# Tuning an antibody Fv against LsrG

The target is LsrG, an autoinducer-2 modifying protein from Enterobacteriaceae: MHVTLVEINVHEDKIDEFIEVFRQNHLGSVQEEGNLRFDVLQDPEVNSRFYIYEAYKDEDAVAFHKTTPTTKPVSRNWNL

The starting Fv is: VH: QVQLQQSGPEDVKPGASVKISCKASGYSFSSSYTTWNWVKQSPGKGLEWLAHILLSGNPFYNPSLKSRATLTVDKSSSTVYLELRSLTSEDSSVYYCARRVFYSGNHRLAYWGQGTTVTVSS VL: DIVMTQTPSSLPVSLGDQASISCRSSQSLDEFLGFYLLEWYLQKPGQSPKLLIYKASTRASGVPDRFSGSGSGTDFTLKISRVEAEDLGIYYCFQASNLPFTFGAGTKLELK

Co-folded model of the target and the binder:
């Protein structure tokens, strides 16, 4: 099992956009056969700080995830 | 405000294809994060969600469509299309388009078109 | 696929009554940022569905405060505190938490 926790700091002007983009990424990711979890988390005290908690069966599942179309919109710098 | 105008009714034979249009007017068509949805309503069966598409052209289809559907977006005309292929009498229904913004607190989450009646008869 | 079971299928009322409609999912709905993406729609005869409630409990713009939604997990409820004639029609619950998205079968709110 391969687990990652990704911290993303989002510029205040982009928080709504980030949430909507990552909702679509969540919907796509949980459909992948090798995906076990894809959670979008928001810091309760810093509303611009998010965490993505991901779990996959193995490293091949992680590699597949990175090639999907739903991951390309999320590969930007959100803290501009 | 957003208005969704759908194409007119279709009478077709089994095995044919139809292409239903949904033209948006108003400020919100330009949002790349809005989903454009299609919903089927058969008499006695209620509502069935069929598919959605983002303006980026990334669709998701209900498996119940059995790969017989294609959603496309024409940004220049603010129009979303549903193409249904290999029609049977079970496809006779009213088809709605609906615009949704998933999470944004200040946007209306759903606007619906008037519906398009498709009749498939031998 | 998540099955959304609405009860009752028909709800006869008198104007001014309280009304309660139940929607139960076949499995716990996923949360996103702490919310259930559970919606309620009203469809009047000859009209398109209209959104009443989203995120299980938030009223859509222009929806009267006599409508309220509640629930979590698998159990969701729409309540109307005082039914008016304009409230008559078919109510649908809809989950947008898990693909494919699914509607309940509907509840017809009608006069006795």
């Amino acid at each position: 099992m391969h687990v990652t926790l990704v911290e993303i700091n989002v510029h205040e002007d982009k928080i709504d956009e980030f949430i909507e983009v990552f909702r679509q990424n969540h919907l796509g990711s949980v459909q992948e056969e090798g995906n076990l979890r894809f959670d979008v988390l928001q810091d309760p005290e810093v509303n611009s700080r998010f965490y993505i908690y991901e779990a996959y069966k193995d490293e091949d599942a992680v590699a597949f995830h990175k090639t999907t179309p739903t991951t390309k919109p999320v590969s930007r710098n959100w803290n501009l | 405000q957003v208005q969704l105008q759908q194409s007119g009714p279709e009478d077709v034979k089994p095995g044919a294809s139809v292409k239903i249009s949904c033209k948006a007017s108003g400020y919100s068509f330009s949002s790349s994060y809005t989903t454009w949805n299609w919903v089927k309503q058969s008499p006695g069966k209620g509502l069935e969600w069929l598919a959605h598409i983002l303006l980026s052209g990334n669709p998701f289809y209900n498996p119940s469509l059995k790969s017989r559907a294609t959603l496309t977006v024409d940004k220049s005309s603010s129009t979303v299309y549903l193409e249904l292929r290999s029609l049977t009498s079970e496809d006779s229904s009213v088809y709605y388009c609906a615009r949704r913004v998933f999470y944004s607190g200040n946007h209306r989450l759903a606007y619906w078109g008037q519906g398009t009646t498709v009749t498939v008869s031998s | 696929d998540i099955v959304m079971t609405q009860t009752p299928s028909s709800l006869p009322v008198s104007l001014g009554d309280q009304a309660s409609i139940s929607c139960r999912s076949s499995q716990s709905l996923d949360e996103f940022l702490g919310f259930y993406l559970l919606e309620w729609y009203l469809q009047k005869p000859g009209q398109s569905p209209k959104l009443l409630i989203y995120k299980a409990s938030t009223r859509a713009s222009g929806v009267p405060d006599r409508f309220s939604g509640s629930g979590s997990g698998t159990d969701f409820t729409l309540k109307i505190s005082r039914v008016e004639a304009e409230d008559l029609g078919i109510y649908y619950c809809f989950q947008a938490s898990n693909l494919p998205f699914t509607f309940g079968a509907g509840t017809k709110l009608e006069l006795k």

The site is mostly a helical face running from Ile15 to Gln31, beside strand residues Val40, Gln42 and Phe50. Antibody residues are marked HC (heavy chain) or LC (light chain) and numbered sequentially along each chain; unmarked residues belong to LsrG. All structures and effects here are predictions, with no binding measurements behind them.

## The CDR loops around Arg23

The first candidate puts histidine in place of both HC Phe102 and LC Leu37, and predicted binding is much weaker than for the starting Fv. Both original side chains lie against Arg23, whose long aliphatic stem can support nonpolar packing. Histidine may suit that surface less well, but no reliable pose emerges to show it.

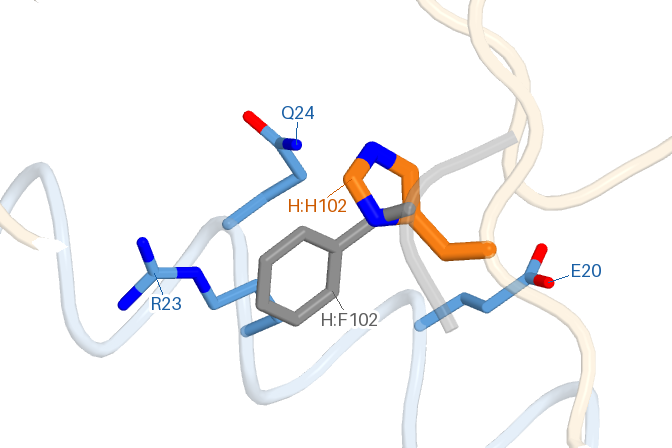
Histidine in place of HC Phe102 near Glu20, Arg23 and Gln24, with the old side chain gray, the new one orange and target residues blue. Dashes in these pictures mark polar contacts in a single prediction; some don't hold up in repeat predictions, and the text doesn't count them.

Tyrosine in place of HC Phe102, serine in place of HC Tyr103 and leucine in place of LC Phe35 are together predicted to weaken binding. Of the two tyrosine and phenylalanine rings in CDR-H3, one originally grazes Ile19 and the other meets Arg23; LC Phe35 has no lasting contact. The new pose is uncertain, leaving the cause open.

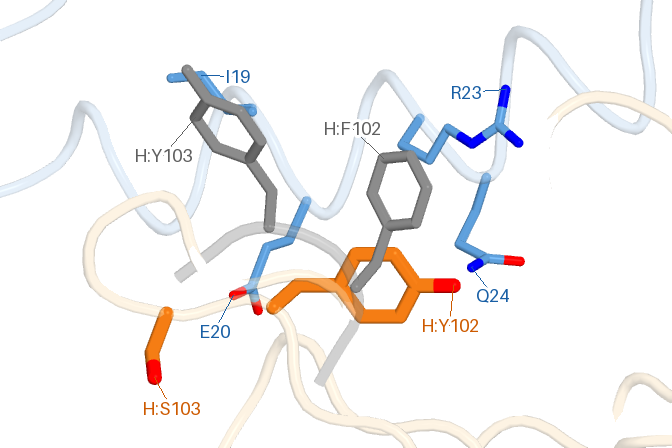
Tyrosine in place of HC Phe102 and serine in place of HC Tyr103, beside Ile19, Glu20, Arg23 and Gln24.

Next come glycine in place of HC Thr35, threonine in place of HC Val101, serine in place of HC Phe102 and methionine in place of LC Phe32. Predicted binding is far weaker, with no dependable pose. LC Phe32 normally nestles among Phe22, Arg23, His26 and Val40, so losing its ring is one plausible cost.

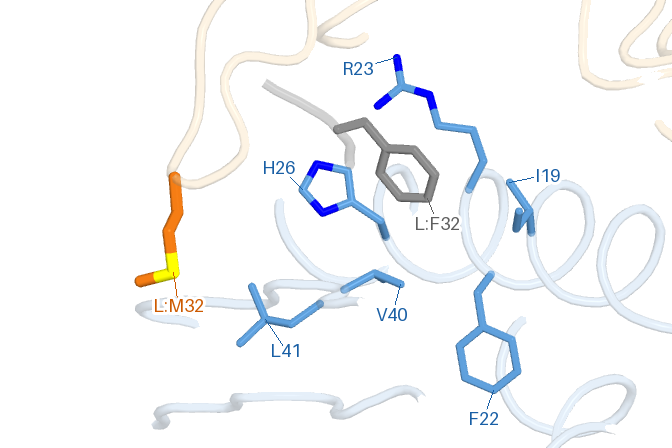
Methionine in place of LC Phe32, among Ile19, Phe22, Arg23, His26, Val40 and Leu41.

## From Gln24 to the strand residues

This candidate has glutamine in place of HC Leu54, tryptophan in place of LC Phe32, glutamate in place of LC Ala96 and tyrosine in place of LC Asn98. The set is predicted to weaken binding. It disturbs the leucine resting on Gln24 and the alanine whose backbone hydrogen-bonds to Arg23. Tryptophan might also fit awkwardly, though the model cannot place this variant.

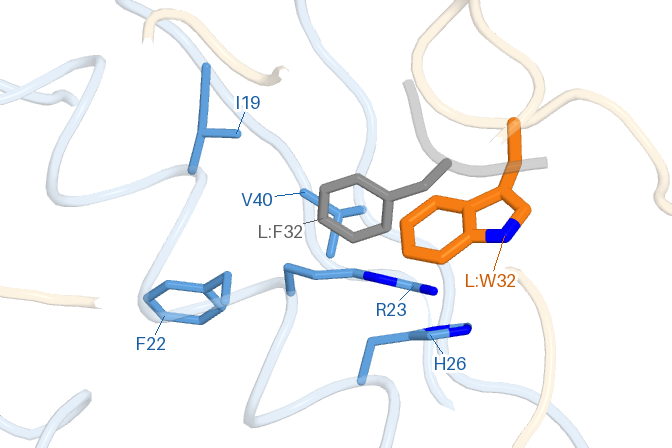
Tryptophan in place of LC Phe32, among Ile19, Phe22, Arg23, His26 and Val40.

With isoleucine in place of both HC Leu54 and LC Leu33, plus aspartate in place of LC Asn98, predicted binding is weaker. The leucines cover Gln24 and the Ile19/Val40 patch, respectively. Isoleucine branches nearer the backbone and may fit differently, an inference with no trustworthy pose to check it against.

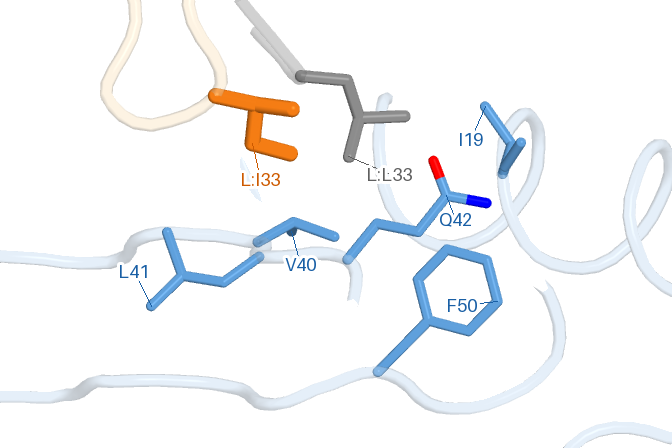
Isoleucine in place of LC Leu33, facing Ile19, Val40, Leu41, Gln42 and Phe50.

## The two ends of the helical face

Lysine in place of HC Tyr33, asparagine in place of LC Ser97 and aspartate in place of LC Phe101 are predicted to weaken binding. Lysine might seem a natural partner for Glu17 and Glu20, where the tyrosine lies, but the aspartate replaces a ring covering Leu27 with a charge. That could outweigh any benefit; the binding geometry is unresolved.

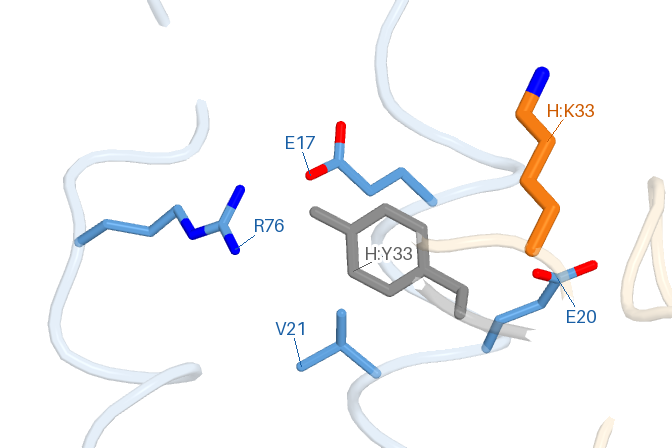
Lysine in place of HC Tyr33, near Glu17, Glu20, Val21 and Arg76.

Predicted binding is also weaker with leucine in place of LC Asp30 and glutamine in place of LC Ser97. The aspartate only brushes His26, and the serine Arg23 and Leu27. These faint contacts, with no convincing new pose, do not explain the result.

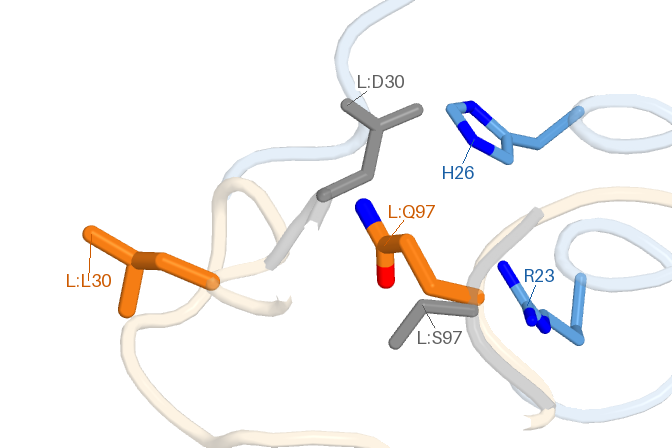
Glutamine in place of LC Ser97 and leucine in place of LC Asp30, near Arg23 and His26.

Still on the starting Fv, isoleucine in place of HC Tyr33, arginine in place of HC Phe60 and tyrosine in place of LC Asp30 are predicted to strengthen binding greatly. This becomes the working design. The isoleucine reaches Asp16, and the arginine trades packing on Gln31 for hydrogen bonds to Gln24's side chain and backbone. The tyrosine spreads across His26 and Val30, while HC Leu54 picks up Glu20. Added polar and nonpolar contacts may both contribute.

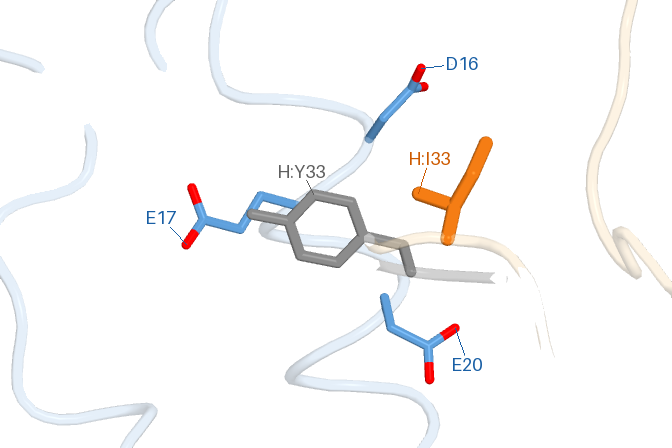
Isoleucine in place of HC Tyr33, beside Asp16, Glu17 and Glu20.

## Arg23 and its neighbors

Histidine in place of LC Leu37 with valine in place of LC Phe101 makes predicted binding much weaker. In the working design, the leucine only skims Arg23 and the phenylalanine covers Leu27. Valine may be too short to do the same, although no credible pose is available.

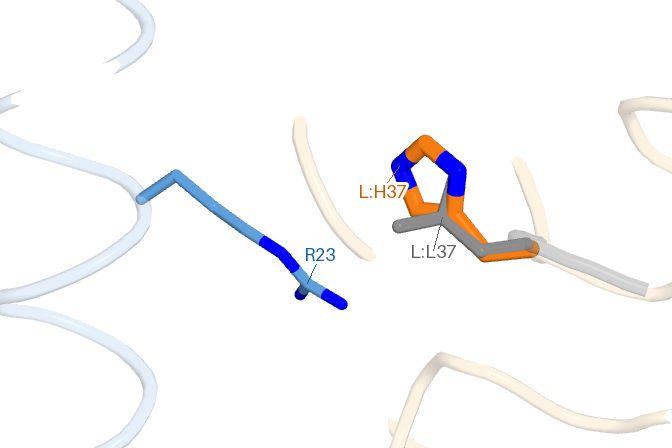
Histidine in place of LC Leu37, next to Arg23.

Tyrosine in place of HC Gly105 and aspartate in place of LC Leu37 are predicted to strengthen binding, and both join the working design. The aspartate forms a salt bridge with Arg23, plausibly the main gain, since the tyrosine just grazes Asp16 and Asn47. LC Leu99 adds a backbone hydrogen bond to Gln31, while the LC Ala96 bond to Arg23 and some packing on Ile19 disappear.

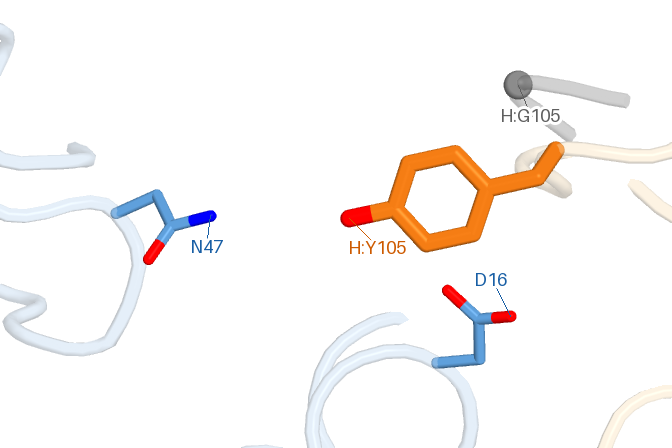
Tyrosine in place of HC Gly105, near Asp16 and Asn47.

With tyrosine in place of HC Arg60 and phenylalanine in place of LC Leu33, predicted binding is far weaker. The phenylalanine keeps the leucine's contacts with Ile19, Val40, Leu41 and Phe50 and adds Gln42. The tyrosine, however, bonds to Gln31, abandoning both Gln24 hydrogen bonds, and HC Phe102 shifts off Arg23. Those losses may matter more than the extra packing.

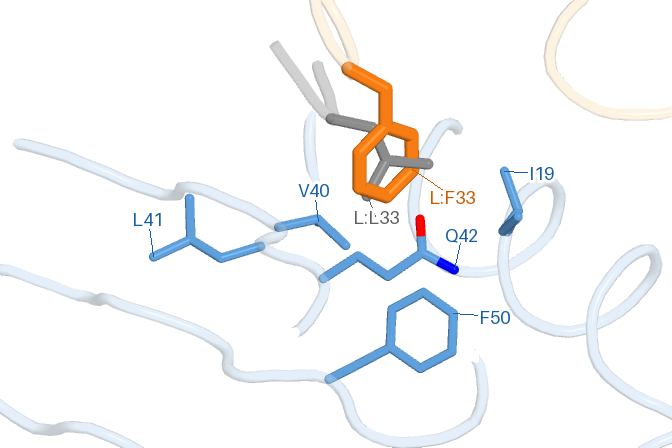
Phenylalanine in place of LC Leu33, facing Ile19, Val40, Leu41, Gln42 and Phe50.

Another candidate combines tyrosine in place of HC Ser32, asparagine in place of HC Ser104, glycine in place of LC Leu33 and glutamine in place of LC Asp37. It is predicted to weaken binding sharply. No clear pose results, but glycine offers the Val40 patch no side chain, and neutral glutamine cannot form the Arg23 salt bridge.

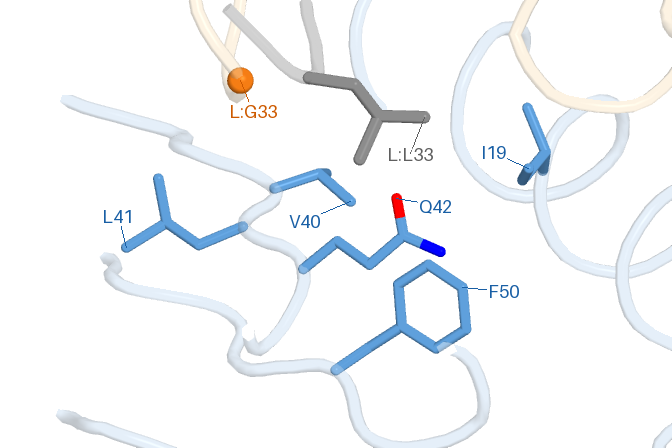
Glycine in place of LC Leu33, opposite Ile19, Val40, Leu41, Gln42 and Phe50.

## CDR-H3 and CDR-L1 along the helix

Valine in place of HC Tyr103 plus phenylalanine in place of LC Tyr30 gives weaker predicted binding. The phenylalanine still covers His26 and Val30, though without a hydroxyl. The valine loses Ile19, other HC contacts rearrange, and HC Arg108 approaches Arg23, where like charges may repel.

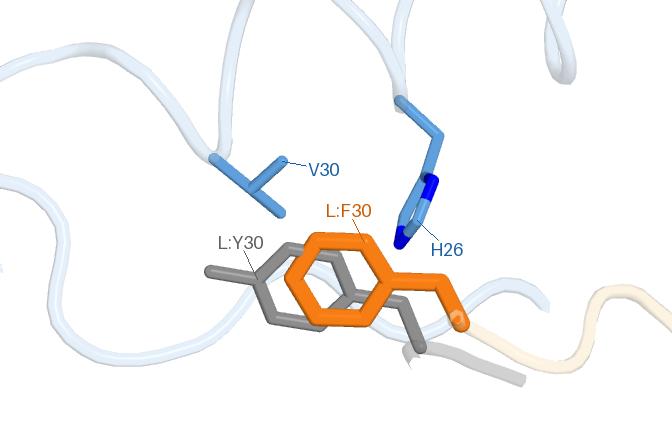
Phenylalanine in place of LC Tyr30, beside His26 and Val30.

Asparagine in place of HC Ile33, phenylalanine in place of HC His52, lysine in place of HC Ser104 and tryptophan in place of LC Phe32 leave predicted binding much weaker. The tryptophan adds Ile19 and the phenylalanine settles on Gln24, but HC Arg60 loses its bond to that side chain. The asparagine keeps Asp16 while giving up Glu17 and Glu20, and the lysine hardly reaches Asp16. Poorer HC engagement may be responsible.

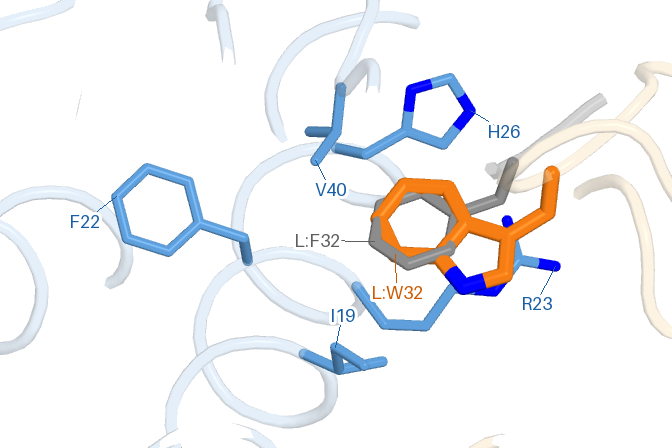
Tryptophan in place of LC Phe32, surrounded by Ile19, Phe22, Arg23, His26 and Val40.

Leucine in place of HC Thr35, tyrosine in place of HC Arg100, asparagine in place of HC Phe102 and methionine in place of LC Leu33 are predicted to strengthen binding, and all are kept. The tyrosine removes a positive charge near Arg23, while the asparagine exchanges Arg23 packing for a hydrogen bond to Glu20. The methionine holds Ile19 and Val40, trading Leu41 and Phe50 for Gln42; the leucine stays peripheral. HC His52 and HC Ser104 gain hydrogen bonds to Gln24 and Asp16. Better polar matching is a likely explanation, though no mutation is tested alone.

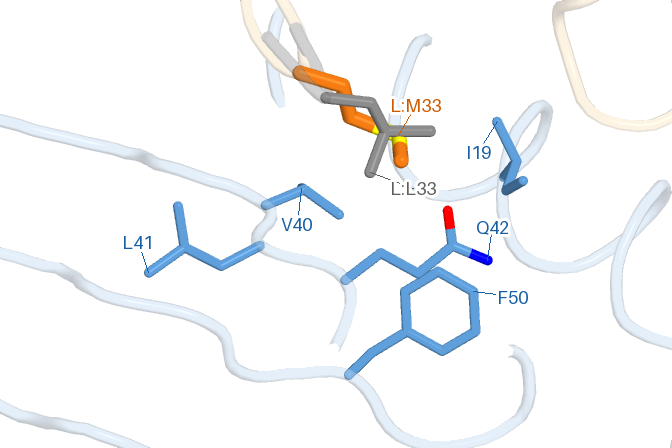
Methionine in place of LC Leu33, facing Ile19, Val40, Leu41, Gln42 and Phe50.

## What LsrG asks of a binder

That last candidate is the best overall, with a confidently modelled interface and much stronger predicted binding than the start: VH: QVQLQQSGPEDVKPGASVKISCKASGYSFSSSITLWNWVKQSPGKGLEWLAHILLSGNPRYNPSLKSRATLTVDKSSSTVYLELRSLTSEDSSVYYCARYVNYSYNHRLAYWGQGTTVTVSS VL: DIVMTQTPSSLPVSLGDQASISCRSSQSLYEFMGFYDLEWYLQKPGQSPKLLIYKASTRASGVPDRFSGSGSGTDFTLKISRVEAEDLGIYYCFQASNLPFTFGAGTKLELK

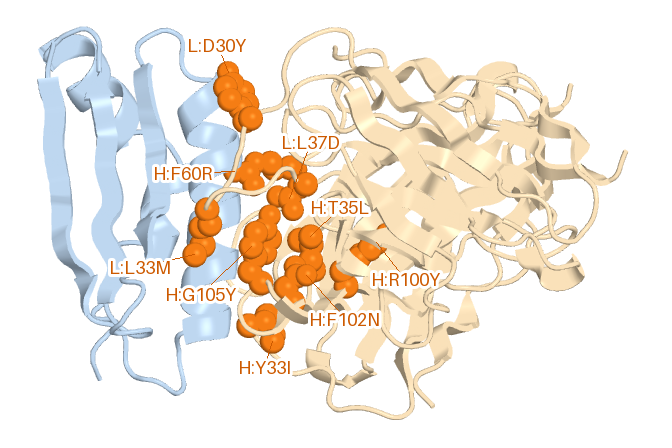
The final complex, with LsrG pale blue, the Fv pale orange and side chains differing from the start as orange spheres.

The predictions favor a light chain that covers the nonpolar surface: LC Phe32 between Phe22, His26 and Val40, methionine or leucine at LC 33 against Ile19, LC Tyr30 on Val30, and LC Leu99 and LC Phe101 over Leu27. Arg23 appears best served by an acid at LC 37, with fewer positive charges nearby.

From the heavy chain, they favor hydrogen-bond partners: HC Arg60 and HC His52 for Gln24, HC Asn102 for Glu20, and HC Ser32 and HC Ser104 for Glu17 and Asp16, supported by packing from HC Ile33, HC Leu54 and HC Tyr105.

Mutations to avoid include replacing LC Phe32 or LC Phe101, histidine or glutamine at LC 37, and anything that breaks the Gln24 bonds. Because every candidate carries several mutations, these preferences remain inferences from combinations.